# Mutating a nanobody against a phage replisome organizer domain

The target is a bacterial phage replisome organizer N-terminal domain-containing protein.

Target sequence: MKLKTTMFDDEKIKLIQSMPEADAILVIWIRLLVLAGKTNDEGLIYIQRNMPYTEEMLATLFSKPVNVVRLALMTLQQFNMIDLNEDGLIAIENWDKHQ

Starting nanobody, numbered sequentially like the target: QVQLVESGGGLVQAGGSLRLSCAASGSVSSSGNVGWYRQAPGKQRELVAAIKSNGKTSYADSVKGRFTLSRDNAKNTVYLQMNSLKPEDTAVYYCNVLYNGLYWGQGTQVTVSS

Computed backbone of the complex, before any changes:
Amino acid sequence: MKLKTTMFDDEKIKLIQSMPEADAILVIWIRLLVLAGKTNDEGLIYIQRNMPYTEEMLATLFSKPVNVVRLALMTLQQFNMIDLNEDGLIAIENWDKHQ
Amino acid sequence: QVQLVESGGGLVQAGGSLRLSCAASGSVSSSGNVGWYRQAPGKQRELVAAIKSNGKTSYADSVKGRFTLSRDNAKNTVYLQMNSLKPEDTAVYYCNVLYNGLYWGQGTQVTVSS
Repeated sequence: MKLKTTMFDDEKIKLIQSMPEADAILVIWIRLLVLAGKTNDEGLIYIQRNMPYTEEMLATLFSKPVNVVRLALMTLQQFNMIDLNEDGLIAIENWDKHQ
Repeated sequence: QVQLVESGGGLVQAGGSLRLSCAASGSVSSSGNVGWYRQAPGKQRELVAAIKSNGKTSYADSVKGRFTLSRDNAKNTVYLQMNSLKPEDTAVYYCNVLYNGLYWGQGTQVTVSS
């Protein structure tokens, strides 16, 4: 997975930068991209098949309070950057653009 | 260019209810992703509730169980039902829509008195 040199020019990123916990949300975004790269399954994020990360697991892994992880997941979903299904499986939207 | 218009704010006593509306017009559709944000004096704007184009809703912990989003596609409007209001809910409430771009409303004041 490669970071684009224009990453912070994106309108969604600029909007996030004006919000509470902006830096934490952006770090969580990058860490989710890294996890999706490690999972190597078309932008899906899971520990193993049928075992998605919980919010608490992500909070521990990212060294962030769970309320900040919840805010980040909520924000990223609202901007169509990720999707969560009813089982908590996280998918990076438009994964091919991040490769 | 199309605007988003929030309405339904006002003064209400603690424990009361208000229903906010986010009405989109012109080429902007409320069928996109809609977020409700609030900003209290001296605080940053925070996301409190969101509804995606597929109908999935999410809520900040501080409002879960008290606030409910709904969408009326025929009226091009998203509603935020706010129940069991607390003085801490006092803020200017803004909606935005992600559709073919990001659009913001002007804000509506909600004041909850004890």

All structures and binding effects here were computed, not measured, and may be mistaken.

## N33D

N33D was predicted to destabilize the complex severely. The binder's Asn33, in CDR1, had hydrogen-bonded to the target's Asn80 and Gln78 backbone, whereas the mutant had no reliable pose. Aspartate adds a negative charge and cannot donate a side-chain hydrogen bond, which may suit this site poorly.

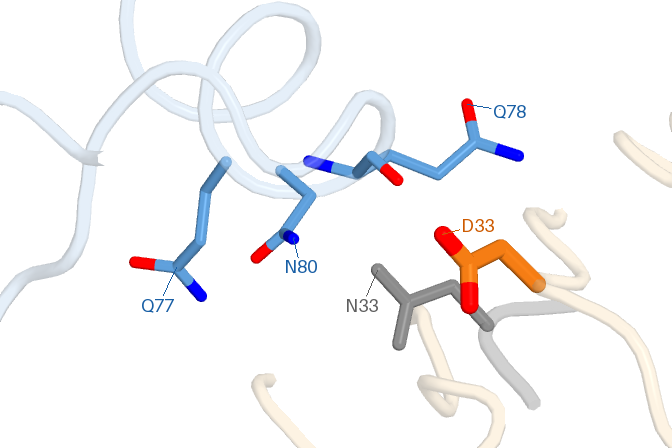
N33D near target Gln77, Gln78 and Asn80, with the old side chain gray, the new one orange and target residues blue. These views use one predicted model apiece and draw its polar contacts as dashes; the text counts only contacts that most of the models share.

## S29N/N100G

Once S29N/N100G was introduced, the predicted interaction strengthened. Neither position, in CDR1 and CDR3 respectively, touched the target consistently before or after, so contacts did not explain the gain. This mutant became the baseline.

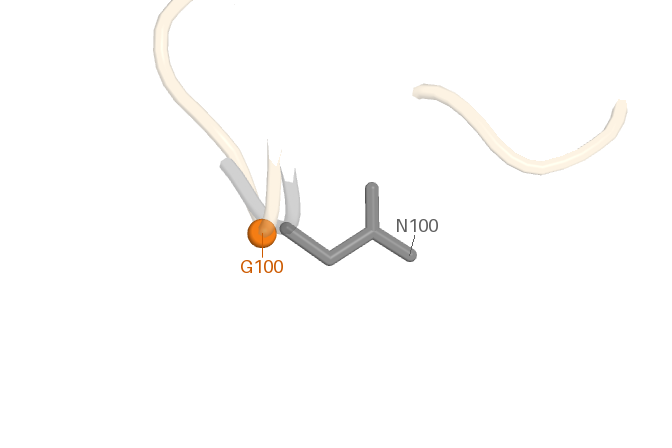
N100G, with no target residue close enough to draw.

## L98F/L102Y

Between L98F/L102Y and the baseline, predicted binding favored the baseline. In CDR3, Leu98 had rested against target Phe79 and Asn80, but Phe98 kept only Asn80. Leu102 had touched Phe79; Tyr102 also reached Lys12 and Leu15 and hydrogen-bonded to the Phe79 backbone. Binder Asn33 lost its bond to Asn80, although bonds to Gln77 and Gln78 appeared. Two aromatic rings may have crowded this patch.

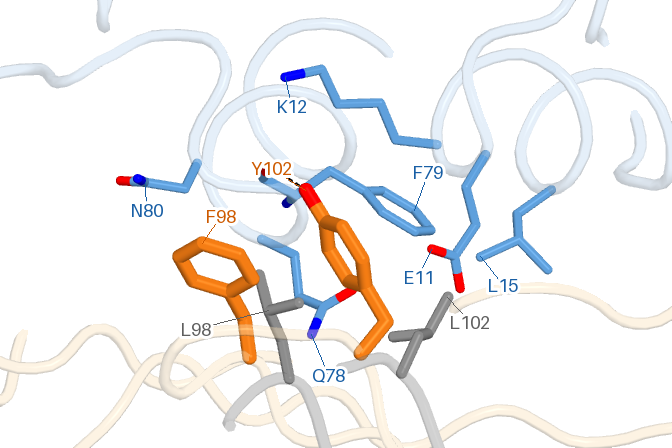
L98F/L102Y beside target Lys12, Leu15, Phe79 and Asn80.

## L98A/G101E

L98A/G101E stabilized the modelled complex. Ala98 kept leucine's contact with target Phe79 but gave up Asn80, while position 101 still had no steady partner. Binder Asn33 rearranged, bonding to the Gln77 backbone and lying against Gln78. A smaller residue at 98 perhaps let the loops settle more comfortably, though this pair could not establish that. Both mutations were carried forward.

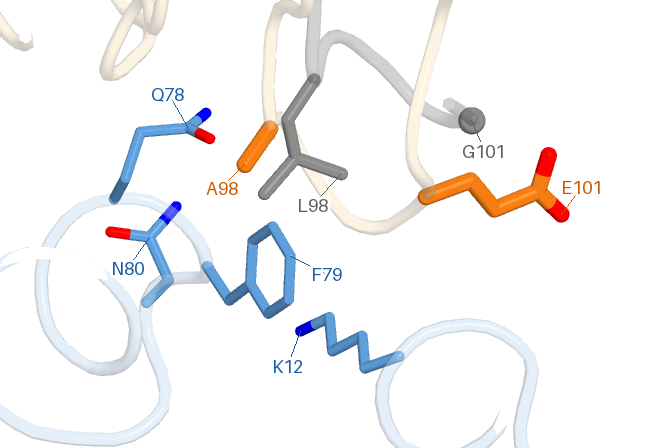
L98A/G101E near target Lys12, Gln78, Phe79 and Asn80.

## G35R/Y99W

With G35R/Y99W in place, the predicted interaction weakened sharply. The binder's Gly35 had only grazed target Gln78, and its Tyr99 had no lasting contact. The mutant could not be placed with confidence. Arginine may have needed room that glycine had left for Gln78, but the tryptophan could also have been responsible.

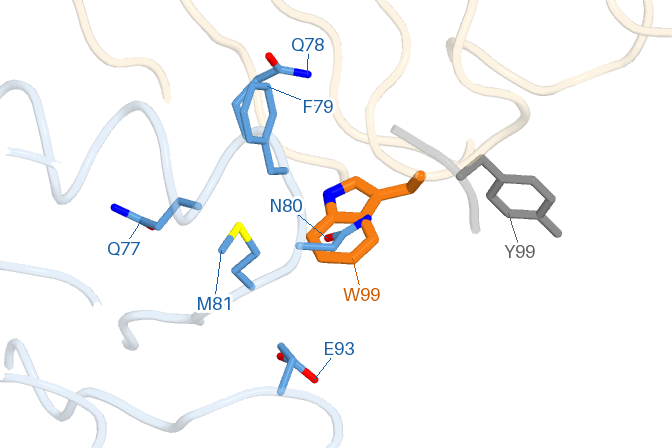
Y99W laid onto the earlier pose, near target Gln77, Gln78, Phe79 and Asn80.

## V28A/S58L

Against the baseline, V28A/S58L had the advantage in predicted binding. In CDR2, Ser58 had touched only target Met74; Leu58 spanned Met74 and Gln77 on the same helix. Binder Leu102 also gained contact with Leu15, while Lys52 lost a bond to the Leu84 backbone. Position 28 stayed out of contact, so leucine's longer hydrophobic reach was the likelier, though unproven, cause. Both mutations joined the baseline.

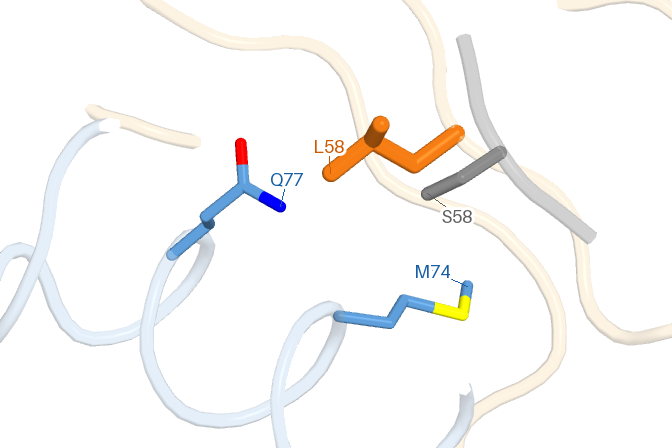
S58L beside target Met74 and Gln77.

## L58V/Y59E

The predicted outcome of L58V/Y59E was a much less stable complex. The shorter Val58 kept target Met74 but no longer reached Gln77. Glu59, like the tyrosine before it, only brushed Met74, which binder Ala60 now touched too. Either the shortened reach or a new charge near methionine could have been costly.

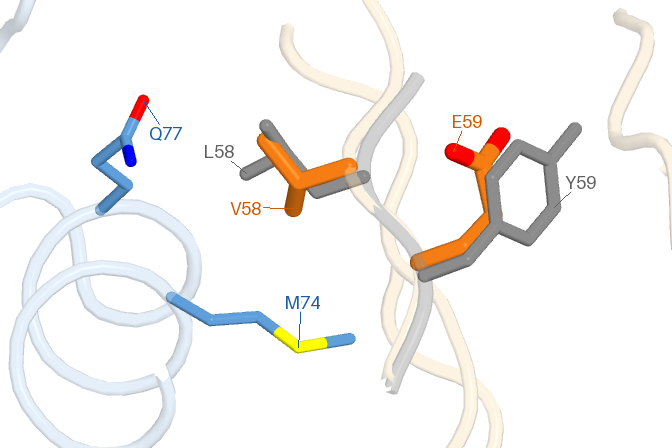
L58V/Y59E beside target Met74 and Gln77.

## G35L/E101R

Introducing G35L/E101R greatly weakened the computed interaction. Binder Glu101 had sat near the like-charged target Glu11, so arginine might have relieved a repulsion, yet no dependable pose emerged. Leucine at 35 again put bulk beside target Gln78, a plausible but unisolated cause.

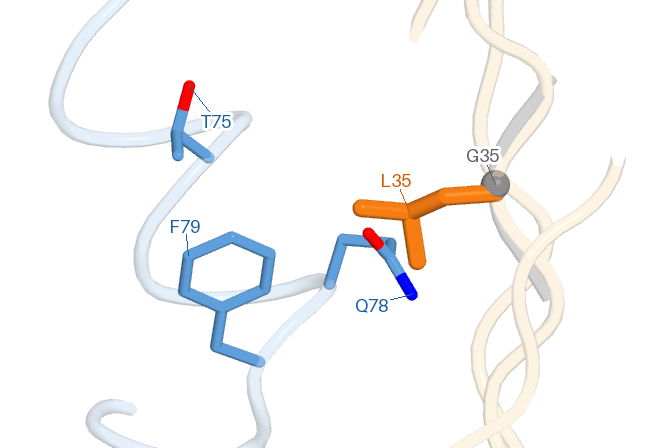
G35L laid onto the earlier pose, near target Thr75, Gln78 and Phe79.

## V34S

Compared with V34S, the baseline was far ahead in predicted binding. Valine and serine both made only glancing contact with target Gln78, so the interface offered no explanation. Val34 may instead have supported the nanobody's own hydrophobic core beneath CDR1.

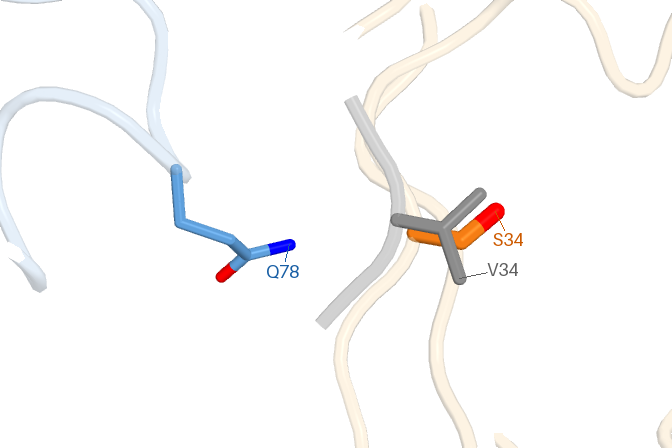
V34S near target Gln78.

## G35N/L58F

G35N/L58F was predicted to destabilize the complex heavily. No trustworthy pose remained in which to follow binder Leu58's former contacts with target Met74 and Gln77. The ring might have fitted that helix poorly, or asparagine at 35 might have crowded Gln78.

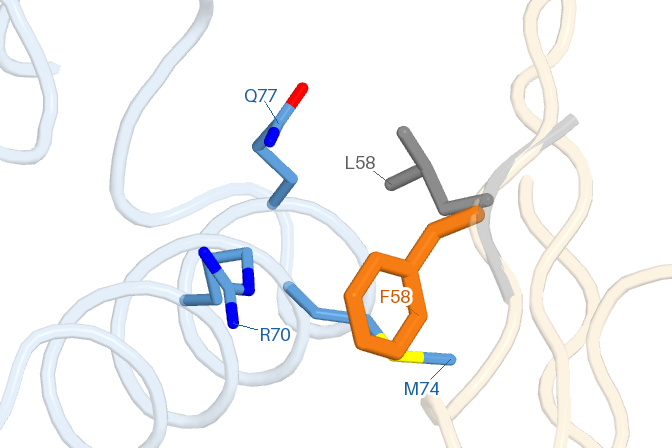
L58F laid onto the earlier pose, near target Arg70, Met74 and Gln77.

## L102N

After L102N, the modelled interaction became much weaker. Binder Leu102 had lain against target Glu11, Lys12, Leu15 and Phe79, with a backbone hydrogen bond to Glu11. Asn102 stayed against Leu15 and hydrogen-bonded to its backbone and to Ser18. The pose shifted, and binder Asn33 lost its bonds to Gln77 and Gln78. New polar contacts apparently could not replace leucine's hydrophobic cover.

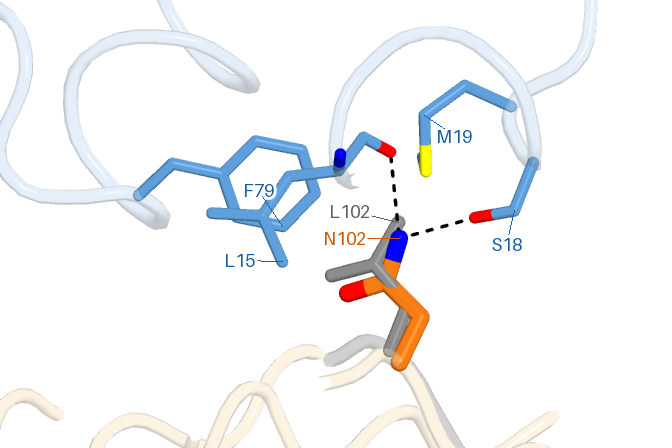
L102N near target Leu15, Ser18, Met19 and Phe79, with the old binder laid onto the new pose.

## N33T

Set against the baseline, N33T came out ahead in predicted binding. Asn33 had bonded to the target's Gln77 backbone and to Gln78; Thr33 made just a hydrogen bond to the Gln78 backbone. The pose shifted, bringing the binder's framework Tyr37 to target Leu71 and Thr75, while its Gln44 exchanged Ser18 and Met19 for Glu21. Threonine is compact and neutral and, unlike aspartate, can donate a hydrogen bond, which may have allowed this seating. N33T was kept.

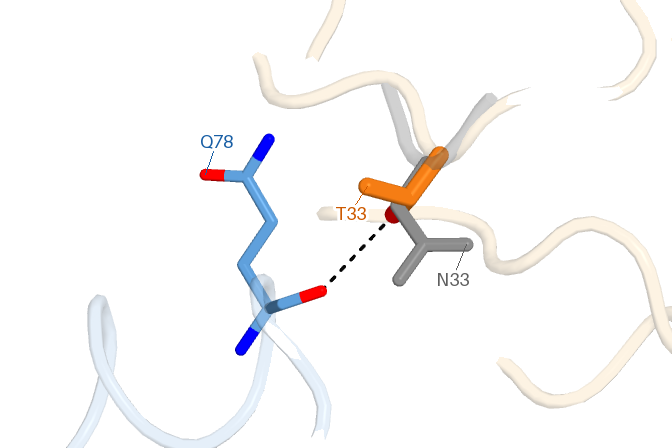
N33T beside target Gln78, with the old binder laid onto the new pose.

## V34H/L102G

The computed effect of V34H/L102G was a severe destabilization. Binder Leu102 had by now been covering target Leu15, Ser18, Met19 and Phe79, and Val34 had been skimming Gln78. The mutant had no credible pose. Both mutations removed hydrophobic side chains at positions already shown to be sensitive, so either might have sufficed.

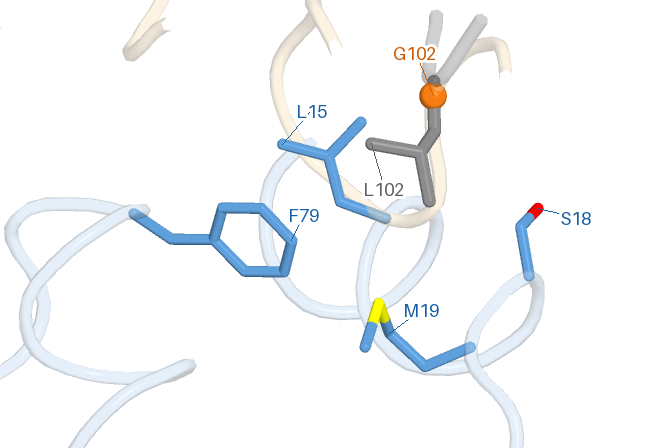
L102G laid onto the earlier pose, near target Leu15, Ser18, Met19 and Phe79.

## G35Y/A98F

Once G35Y/A98F was made, the predicted interaction fell off steeply. Binder Gly35 had been at the edge of target Gln78, and Ala98 had rested on Leu15. The mutant's placement was uncertain, perhaps because two rings could not fit where the smallest residues had been.

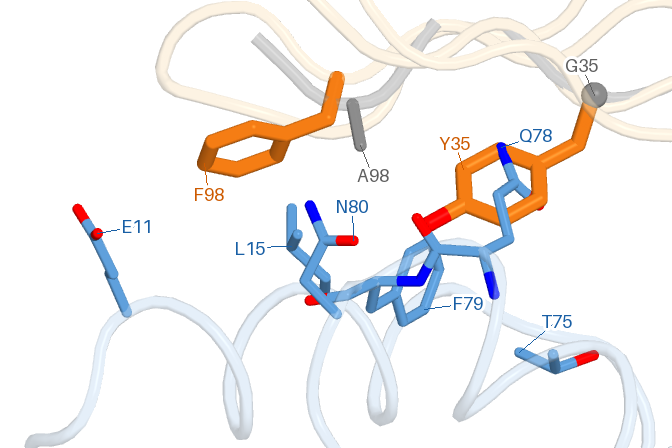
G35Y/A98F laid onto the earlier pose, near target Leu15, Thr75, Gln78 and Phe79.

## A98L

In predicted binding, the baseline held a large advantage over A98L. Restoring leucine kept alanine's contact with target Leu15 and added Phe79, but binder Leu102 lost Ser18 and Met19. This single mutation isolated the preference for alanine, and suggested that bulk at 98 gained its own contact at the expense of Leu102's.

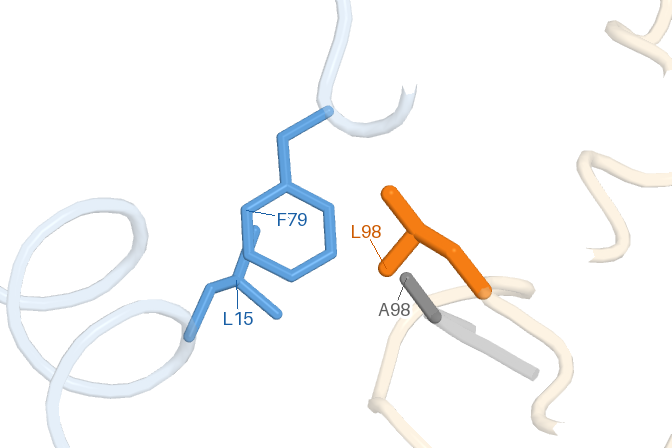
A98L beside target Leu15 and Phe79.

## G35S/A98L

G35S/A98L left the modelled complex far less stable. Ser35 hydrogen-bonded to target Gln78, which glycine had hardly reached, and position 98 moved from Leu15 to Phe79. In the shifted pose, binder Asp61 formed a salt bridge with Arg70, but Tyr37 lost Leu71 and Thr75, and Gln44 lost Glu21. Since A98L alone had fared badly, the result showed only that serine did not rescue it.

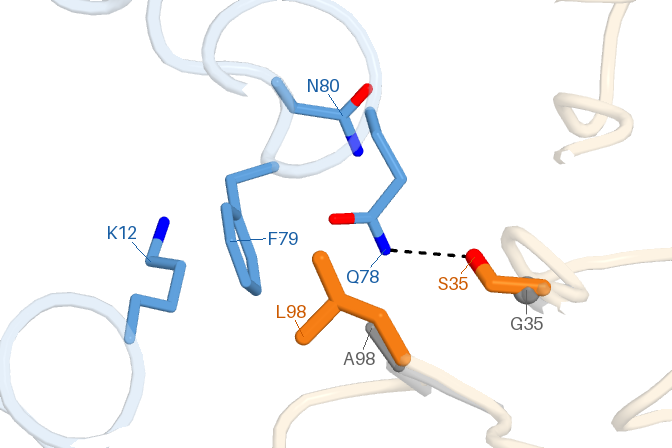
G35S/A98L near target Gln78, Phe79 and Asn80, with the old binder laid onto the new pose.

## N96R/E101V

With N96R/E101V, the predicted interaction weakened drastically. Binder Asn96 had hydrogen-bonded to target Gln78, whereas Glu101 had only just touched Leu15. No convincing pose remained. Replacing a short, neutral partner of Gln78 with a long, charged one seemed the likelier cause, although valine's part was not tested separately.

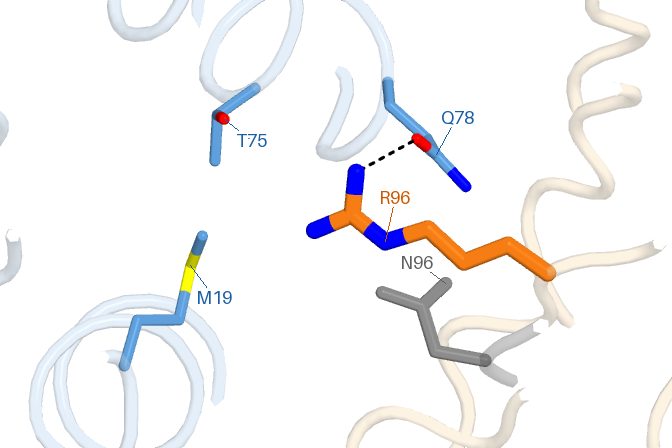
N96R near target Met19, Thr75 and Gln78.

## What the predictions favor

The best design carried V28A/S29N/N33T/S58L/L98A/N100G/G101E. It had a confidently modelled interface and was predicted to bind far better than the starting nanobody.

Final sequence: QVQLVESGGGLVQAGGSLRLSCAASGSANSSGTVGWYRQAPGKQRELVAAIKSNGKTLYADSVKGRFTLSRDNAKNTVYLQMNSLKPEDTAVYYCNVAYGELYWGQGTQVTVSS

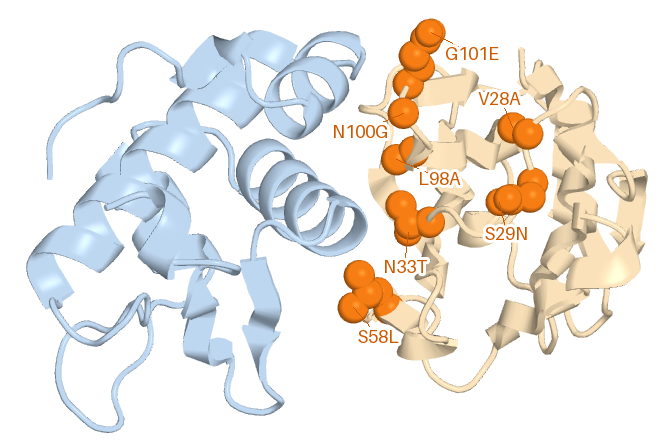
The final complex, with the target pale blue, the binder pale orange and side chains that differ from the start as orange spheres.

The predictions centered on target Gln78, which received hydrogen bonds from binder Thr33, Tyr37 and Asn96 and lay against Leu47 and Ala50. They favored neutral polar partners here, with threonine the best residue tried at 33. Glycine seemed the safest choice at binder position 35: every mutant that replaced it fared much worse, though each carried a second mutation.

Two largely hydrophobic patches flanked this center. Target Met74 and Gln77 appeared to suit leucine at binder position 58. Target Leu15, Met19 and Phe79 favored leucine at 102, with a small alanine at 98 beside it. At the edges, binder Lys56 paired with target Asp83, and Gln44 with Glu21, but neither binder residue was varied.

The predictions argued against aspartate at 33, a polar residue at 34 or 102, bulk at 98 and, less certainly, large side chains at 35 or 96. They favored a close fit around Gln78 and an intact Leu102 patch over extra contacts made by any one side chain.